Designing a minibinder against Skp

A phenylalanine stood out at this site, at the end of a long helix of the bacterial chaperone Skp. Facing it was a 65-residue minibinder made of two helices and a connecting loop. Every complex here was modelled, so the binding outcomes were predictions, not measurements.

The target: MKKIGVLTVIMILTTAMAVAQKYAFVDSEYIRKNIPAFTTAQEQLDNLSEQWEKEVADGYAVVEQIYKAYQNEAVLLSQDMKTKREEAVIAKEQEMKELQNKYFGMEGELFKKREELVKPIQDEILKAIKDIAVEGSYAVIFDTAAGGNILFANPKYDISDQVLEKLGYNN

The starting binder: MDLRRELKKFMKKKIKQMKAYLKLSNGPFFNGEDYEWTERRIKKYEESYERLYNKFAKFIREEAQ

Here is the predicted structure of the unmutated complex.
Amino acid sequence: MKKIGVLTVIMILTTAMAVAQKYAFVDSEYIRKNIPAFTTAQEQLDNLSEQWEKEVADGYAVVEQIYKAYQNEAVLLSQDMKTKREEAVIAKEQEMKELQNKYFGMEGELFKKREELVKPIQDEILKAIKDIAVEGSYAVIFDTAAGGNILFANPKYDISDQVLEKLGYNN
Amino acid sequence: MDLRRELKKFMKKKIKQMKAYLKLSNGPFFNGEDYEWTERRIKKYEESYERLYNKFAKFIREEAQ
């Protein structure tokens, strides 16, 4: 009975220690800001976006110019010329609709470029986090980046710099 | 009433939403609700633009009469 009681207490204490789970935090915004390839990718996407937005704006200005010219001149045009001028406006507007969808559509060029440049970097970060979690026997790793629902993360448990080091960025 | 102004407005809204969609990669890794919500807004603006384009094309063709 006494030997069984001691073994039961040891079992209970051992079980309580085994329930203590390991966790950590990462700041994904901080990690990405410290990866030069991510910063370069963001700059490239911003530059392409600005360039393509200007191209669309310039083309739309041409539509406005053609339409205004037609409105000002319509009283002087034959019926056949009115139809031709109106179809030119419609055709240019269609061209601009197609161009904006090409660049800024959900499967457009800007989206594809982001997938090319950013997704591989995000996948590498996630793999590094997963490898650290497995190697360190973490039960869970939380992301504290702005816009999350974590109100406080003790810096003692923040492993963001370990993630950067594993990726080869010595901070 | 001004179909040209409305077309321009929705074109700008769509571009703004696509830029916002791409910047979601700067936030938390698992923000699928934000991606889904932004996708719906982009599709909504695309549909609105298409309706207005068809309306504009009809309007300008009738002016030729």

Each round mutated the incumbent, the best binder so far.

1. We began with M11Y, Y49E, Y53E and I60N. Met11 had touched target Val56, Tyr60 and Gln100, the tyrosines target Glu93, and Ile60 a patch around target Val89. After these mutations, the binder was predicted to hold on far more loosely than the incumbent. No reliable pose emerged. Two new acids near Glu93 may have hurt, but no mutation could be singled out.

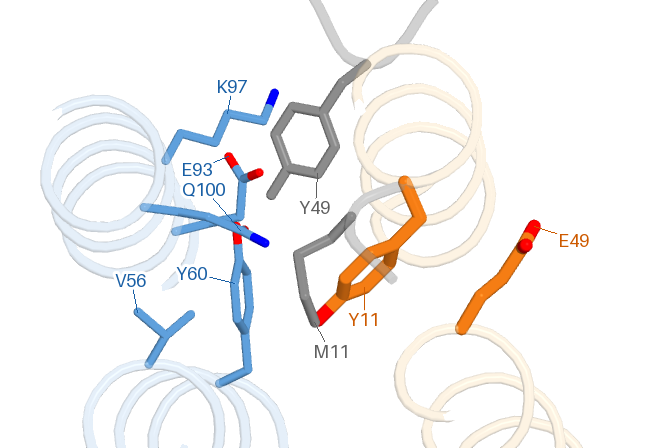
M11Y and Y49E near target Val56, Tyr60, Glu93, Lys97 and Gln100, with old side chains gray, new ones orange and target residues blue. Each close-up shows one of several predicted models, with close polar atoms joined by dashes; some don't hold up in repeat predictions, and the text doesn't count them.

2. Next came K8M, Y21N, E63M and Q65R. Tyr21 had rested on target Met106 and Phe111, while the others only grazed the target. The set rendered the modelled binder far less sticky. Again the pose was uncertain, leaving the lost aromatic ring as just one suspect.

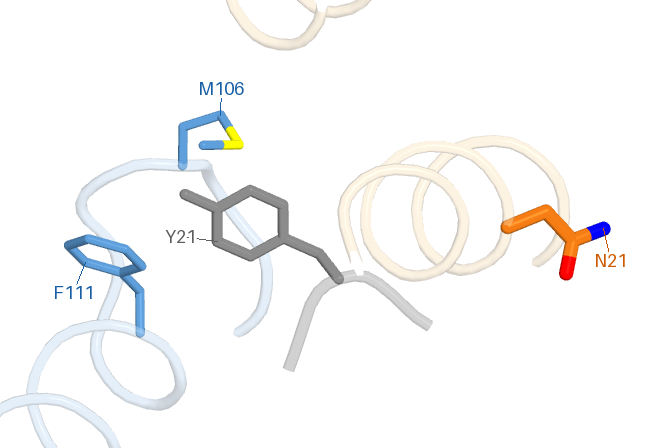
Y21N, laid onto the earlier pose, near target Met106 and Phe111.

3. K12F replaced a first-helix lysine that had no lasting target contact. In this binder, it boosted predicted binding, and the variant became the incumbent. The ring settled against target Val56, Ala57 and Tyr60, probably covering nonpolar surface that the lysine had left unused.

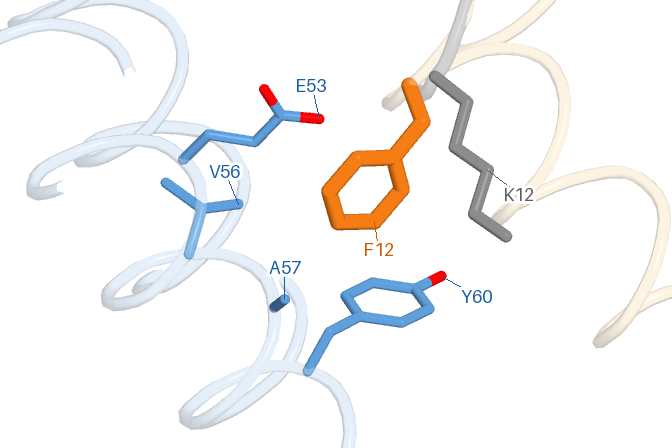
K12F with target Glu53, Val56, Ala57 and Tyr60.

4. K14Y replaced a lysine that hydrogen-bonded to target Gln100 and Asn101. The predicted effect was weaker binding, so Lys14 stayed. The tyrosine lay against target Gln100, Phe104 and Gly105, but in this setting the extra packing apparently did not repay the lost bonds.

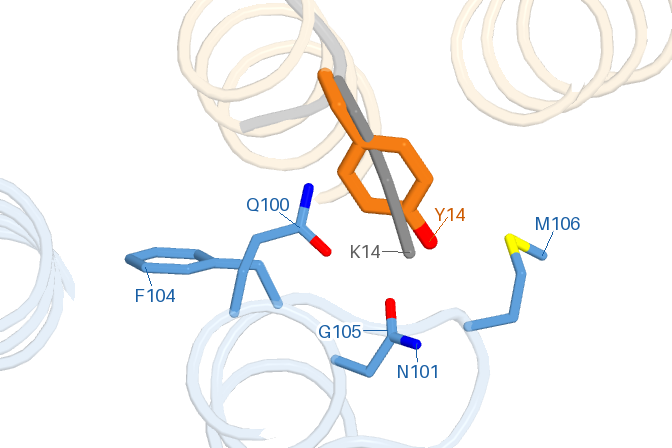
K14Y with target Gln100, Asn101, Phe104 and Gly105.

5. M18Q came with K19R. Met18 had leaned on target Phe104 and Met106, and Lys19 had paired with target Glu53. Now, when it came to this pair, predicted binding got far worse. Arg19 kept the salt bridge, while Gln18 bonded to the backbone of Phe104 but left Met106. These modest shifts did not explain so large a drop.

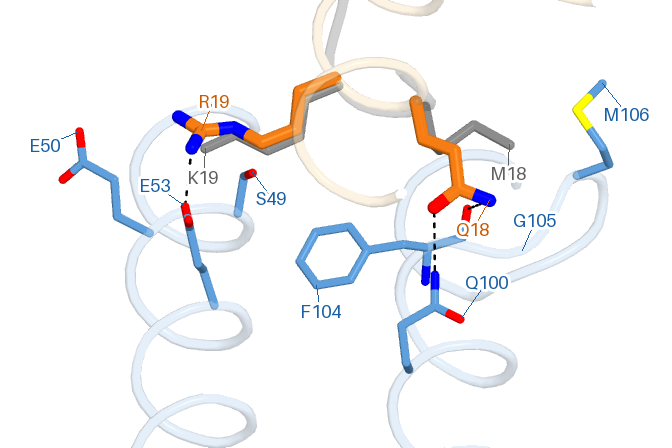
K19R and M18Q with target Ser49, Glu53, Phe104 and Met106.

6. We turned to M11D and Y35H. Met11 had nestled among target Tyr60, Met96 and Gln100, and Tyr35 against target Met106. Should the binder carry both, the prediction ran, its affinity would fall steeply. No dependable pose was found. Burying an acid may have been costly, though the histidine could have contributed.

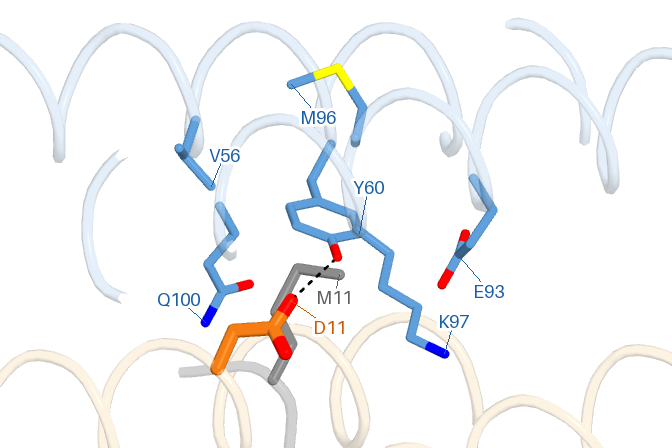
M11D near target Tyr60, Glu93, Met96, Lys97 and Gln100.

7. K8T changed a lysine that lay against target Tyr60. After this mutation, the binder was expected to grip far more loosely than the incumbent. Threonine scarcely reached the ring. Its short, branched side chain probably offered less packing and suited the helix less well.

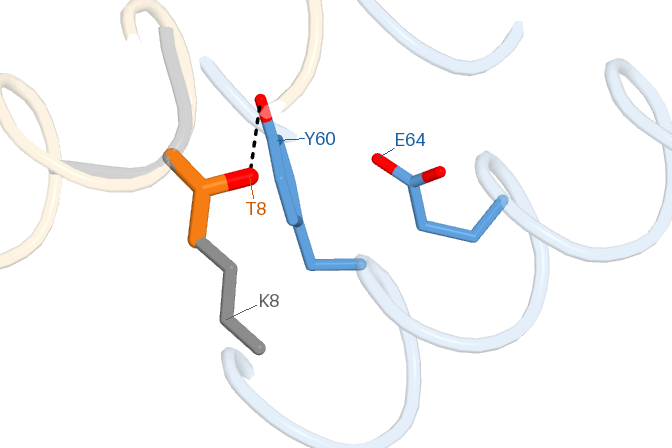
K8T with target Tyr60 and Glu64.

8. Y21D and A57L altered residues touching target Phe111 and Ile90, respectively. Together they left the binder far less sticky in the model. Leu57 still met Ile90, while Asp21 made no lasting contact. Either lost packing or crowding by the leucine could have been responsible.

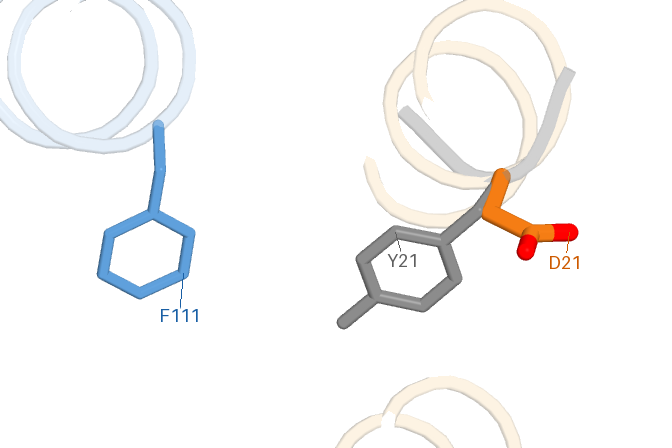
Y21D near target Phe111.

9. K14R returned to the lysine bonded to target Gln100 and Asn101. In this binder, it sharply reduced computed binding. Arginine held Gln100 but lost Asn101, and binder Arg4 lost its salt bridge to target Glu64. Keeping the charge was apparently not enough, though the contacts hardly accounted for the size of the loss.

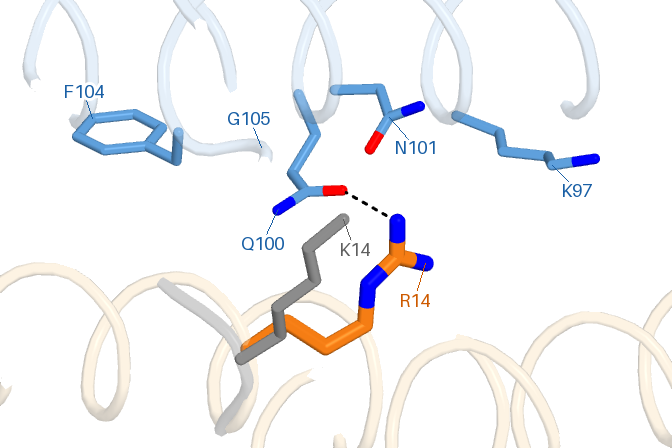
K14R with target Lys97, Gln100, Asn101 and Phe104.

10. K14Y reappeared alongside L22I. Lys14 still bonded to target Gln100 and Asn101, and Leu22 sat against target Leu110, Phe111 and Arg114. The expected effect was stronger binding, and both mutations entered the incumbent. Tyr14 packed as in round 4, and Ile22 kept the leucine's partners. Since K14Y alone had lost, L22I made the difference, perhaps through a subtle change of fit that the contacts did not reveal.

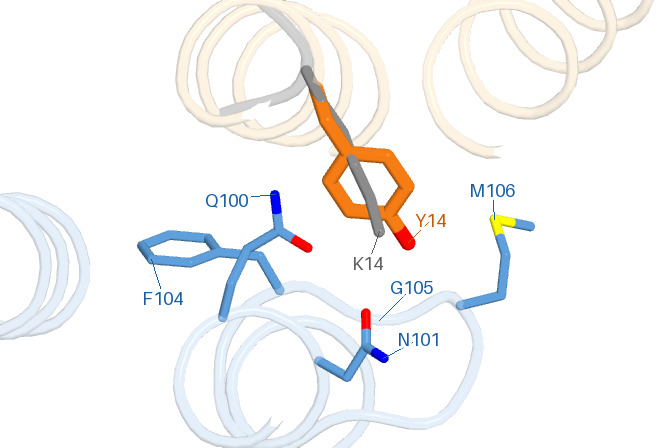
K14Y with target Gln100, Phe104, Gly105 and Met106.

11. Then came Y21R, L52V, F56W and I60V. Tyr21 had touched target Met106, and Leu52 nothing consistently. Phe56 and Ile60 had shared target Tyr67 and Val89. With these four, predicted binding got better, and all were carried forward. Trp56 extended to target Ile90 and Glu93, Val60 gave up Val89, and Arg21 merely brushed Met106. A larger ring beside a smaller neighbour may have fitted better, but no mutation was tested alone.

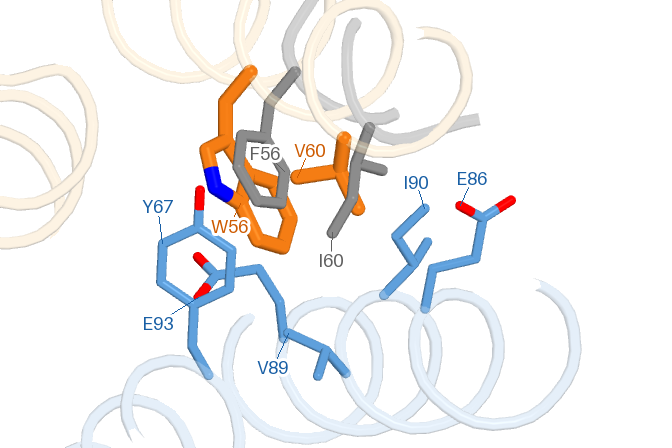
I60V and F56W with target Tyr67, Glu86, Val89, Ile90 and Glu93.

12. M18Q was paired with Y49R. Met18 had spanned target Phe104 and Met106, while Tyr49 bonded to target Glu93 and lay against Lys97. With both aboard, affinity was expected to fall, and the incumbent stayed. Gln18 kept only Phe104, and Arg49 traded both of the tyrosine's partners for a hydrogen bond to target Gln100, possibly a poor exchange.

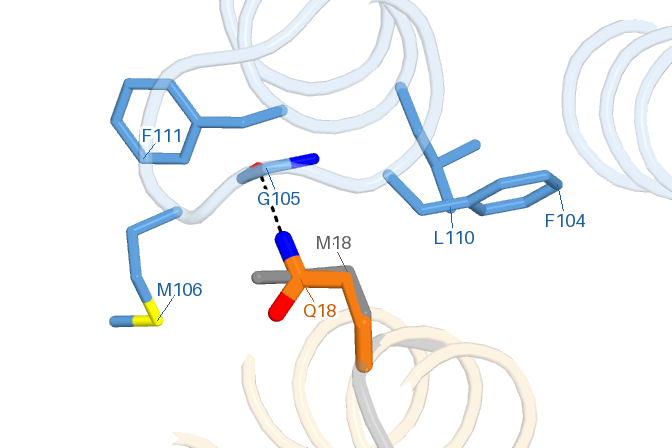
M18Q with target Phe104, Gly105 and Met106.

13. K8M, M18T, F30M and Y49R arrived together. Lys8 had touched target Tyr60, Met18 target Phe104 and Met106, and Tyr49 target Glu93 and Lys97. Phe30 had skimmed target Ala146. Afterwards, the modelled binder held on far more loosely than the incumbent. Both new methionines kept the old contacts, but Thr18 lost Met106, and Arg49 left Glu93 for target Gln100 and Asn101. Several losses may have added up.

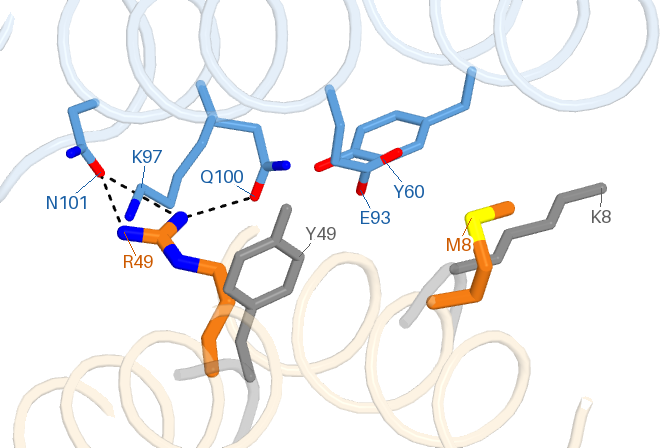
Y49R and K8M with target Tyr60, Glu93, Lys97, Gln100 and Asn101.

14. M11D was tried alone, replacing a methionine surrounded by target Tyr60, Met96, Lys97 and Gln100. It made the binder far less sticky in the prediction. The aspartate gained a hydrogen bond to Tyr60 and a salt bridge to Lys97, but lost Met96 and sat near the negative charge of target Glu93. The new bonds probably could not pay for repulsion and lost nonpolar packing.

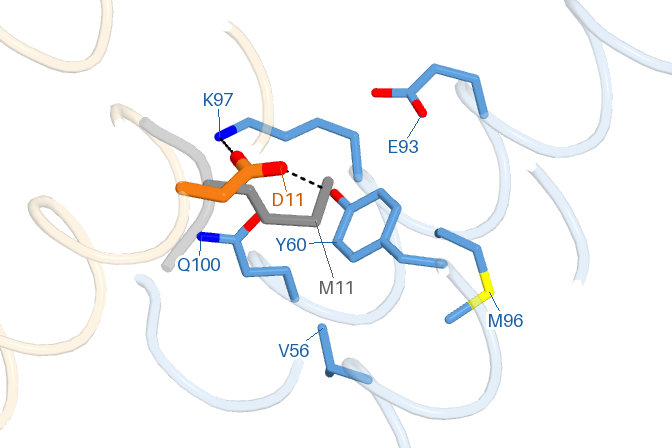
M11D with target Tyr60, Glu93, Met96, Lys97 and Gln100.

15. M18Q was also tried alone, at the methionine spanning target Phe104 and Met106. In this binder, it left predicted binding about the same, and Met18 was retained. Gln18 packed against Phe104 and bonded to its backbone, while binder Arg21 engaged Met106, perhaps compensating. This pointed to Y49R as the liability in round 12. It also cast suspicion on K19R in round 5, although that binder had differed elsewhere.

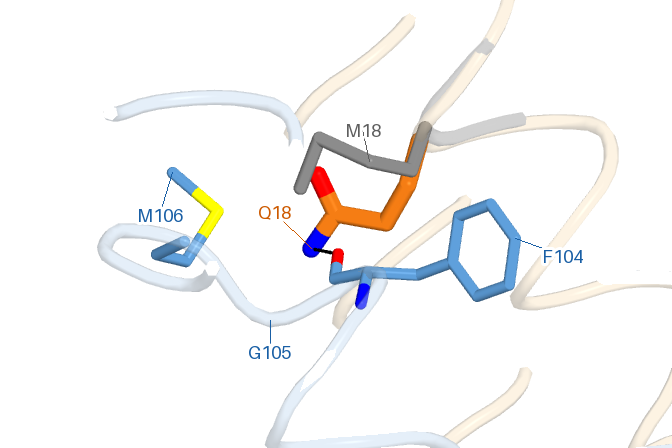
M18Q with target Phe104, Gly105 and Met106.

16. M18A came with F29M. Met18 had covered target Phe104 and Met106. Phe29, in the binder's loop, had nestled against target Ser28, Ile125 and Leu126, with a backbone bond to Asp143. The computed effect was weaker binding, and the incumbent stood. Ala18 retained only Phe104, and Met29 had no stable contact. Losing the loop's anchor was a plausible cause, though the alanine may have shared the blame.

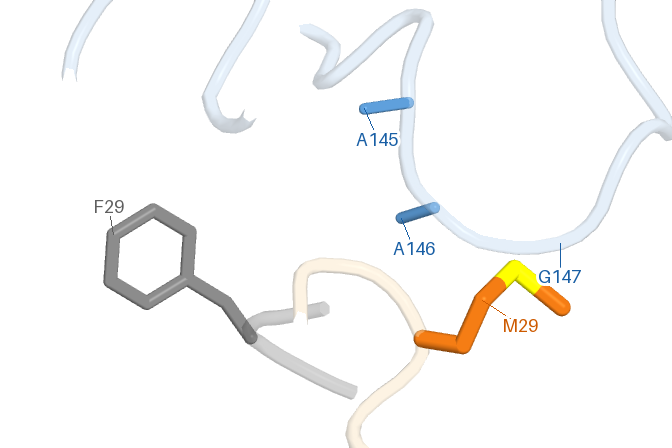
F29M, with the old binder laid onto the new pose, near target Ala145, Ala146 and Gly147.

The best design was therefore the one from round 11, carrying K12F, K14Y, Y21R, L22I, L52V, F56W and I60V. Its interface was modelled with confidence, and it was predicted to bind far better than the start.

The final binder: MDLRRELKKFMFKYIKQMKARIKLSNGPFFNGEDYEWTERRIKKYEESYERVYNKWAKFVREEAQ

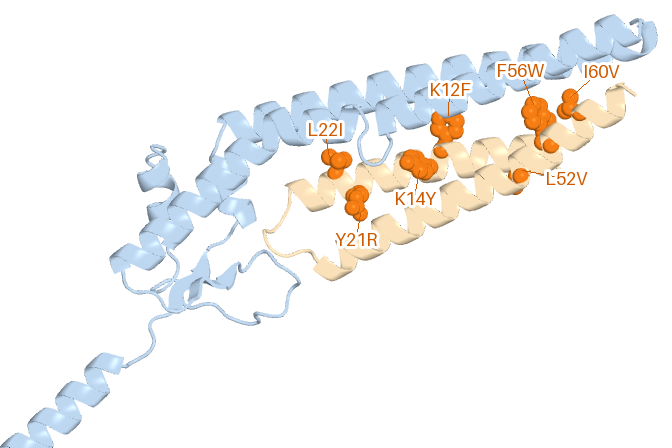
The final complex, with the target pale blue, the binder pale orange and the side chains that differ from the start as orange spheres.

So what did Skp want? The predictions favored nonpolar cover along its long helices. Around target Tyr60, that meant an aromatic ring at binder position 12, methionine at 11 and a long lysine at 8. Around target Phe104, binder position 18 accepted methionine or glutamine, while Tyr14 helped only in company with Ile22. Binder Trp56 and Val60, as part of a larger change, suited the patch at target Tyr67 and Ile90.

The favored design also kept binder Phe29 against target Ile125 and Leu126, binder Tyr49 and Tyr53 bonded to target Glu93 and Gln94, and binder Arg4 and Lys19 paired with target acids. The predictions argued most clearly against aspartate at binder position 11, threonine at 8 and arginine at 14, and more tentatively against arginine at 19 or 49 and giving up the ring at 29.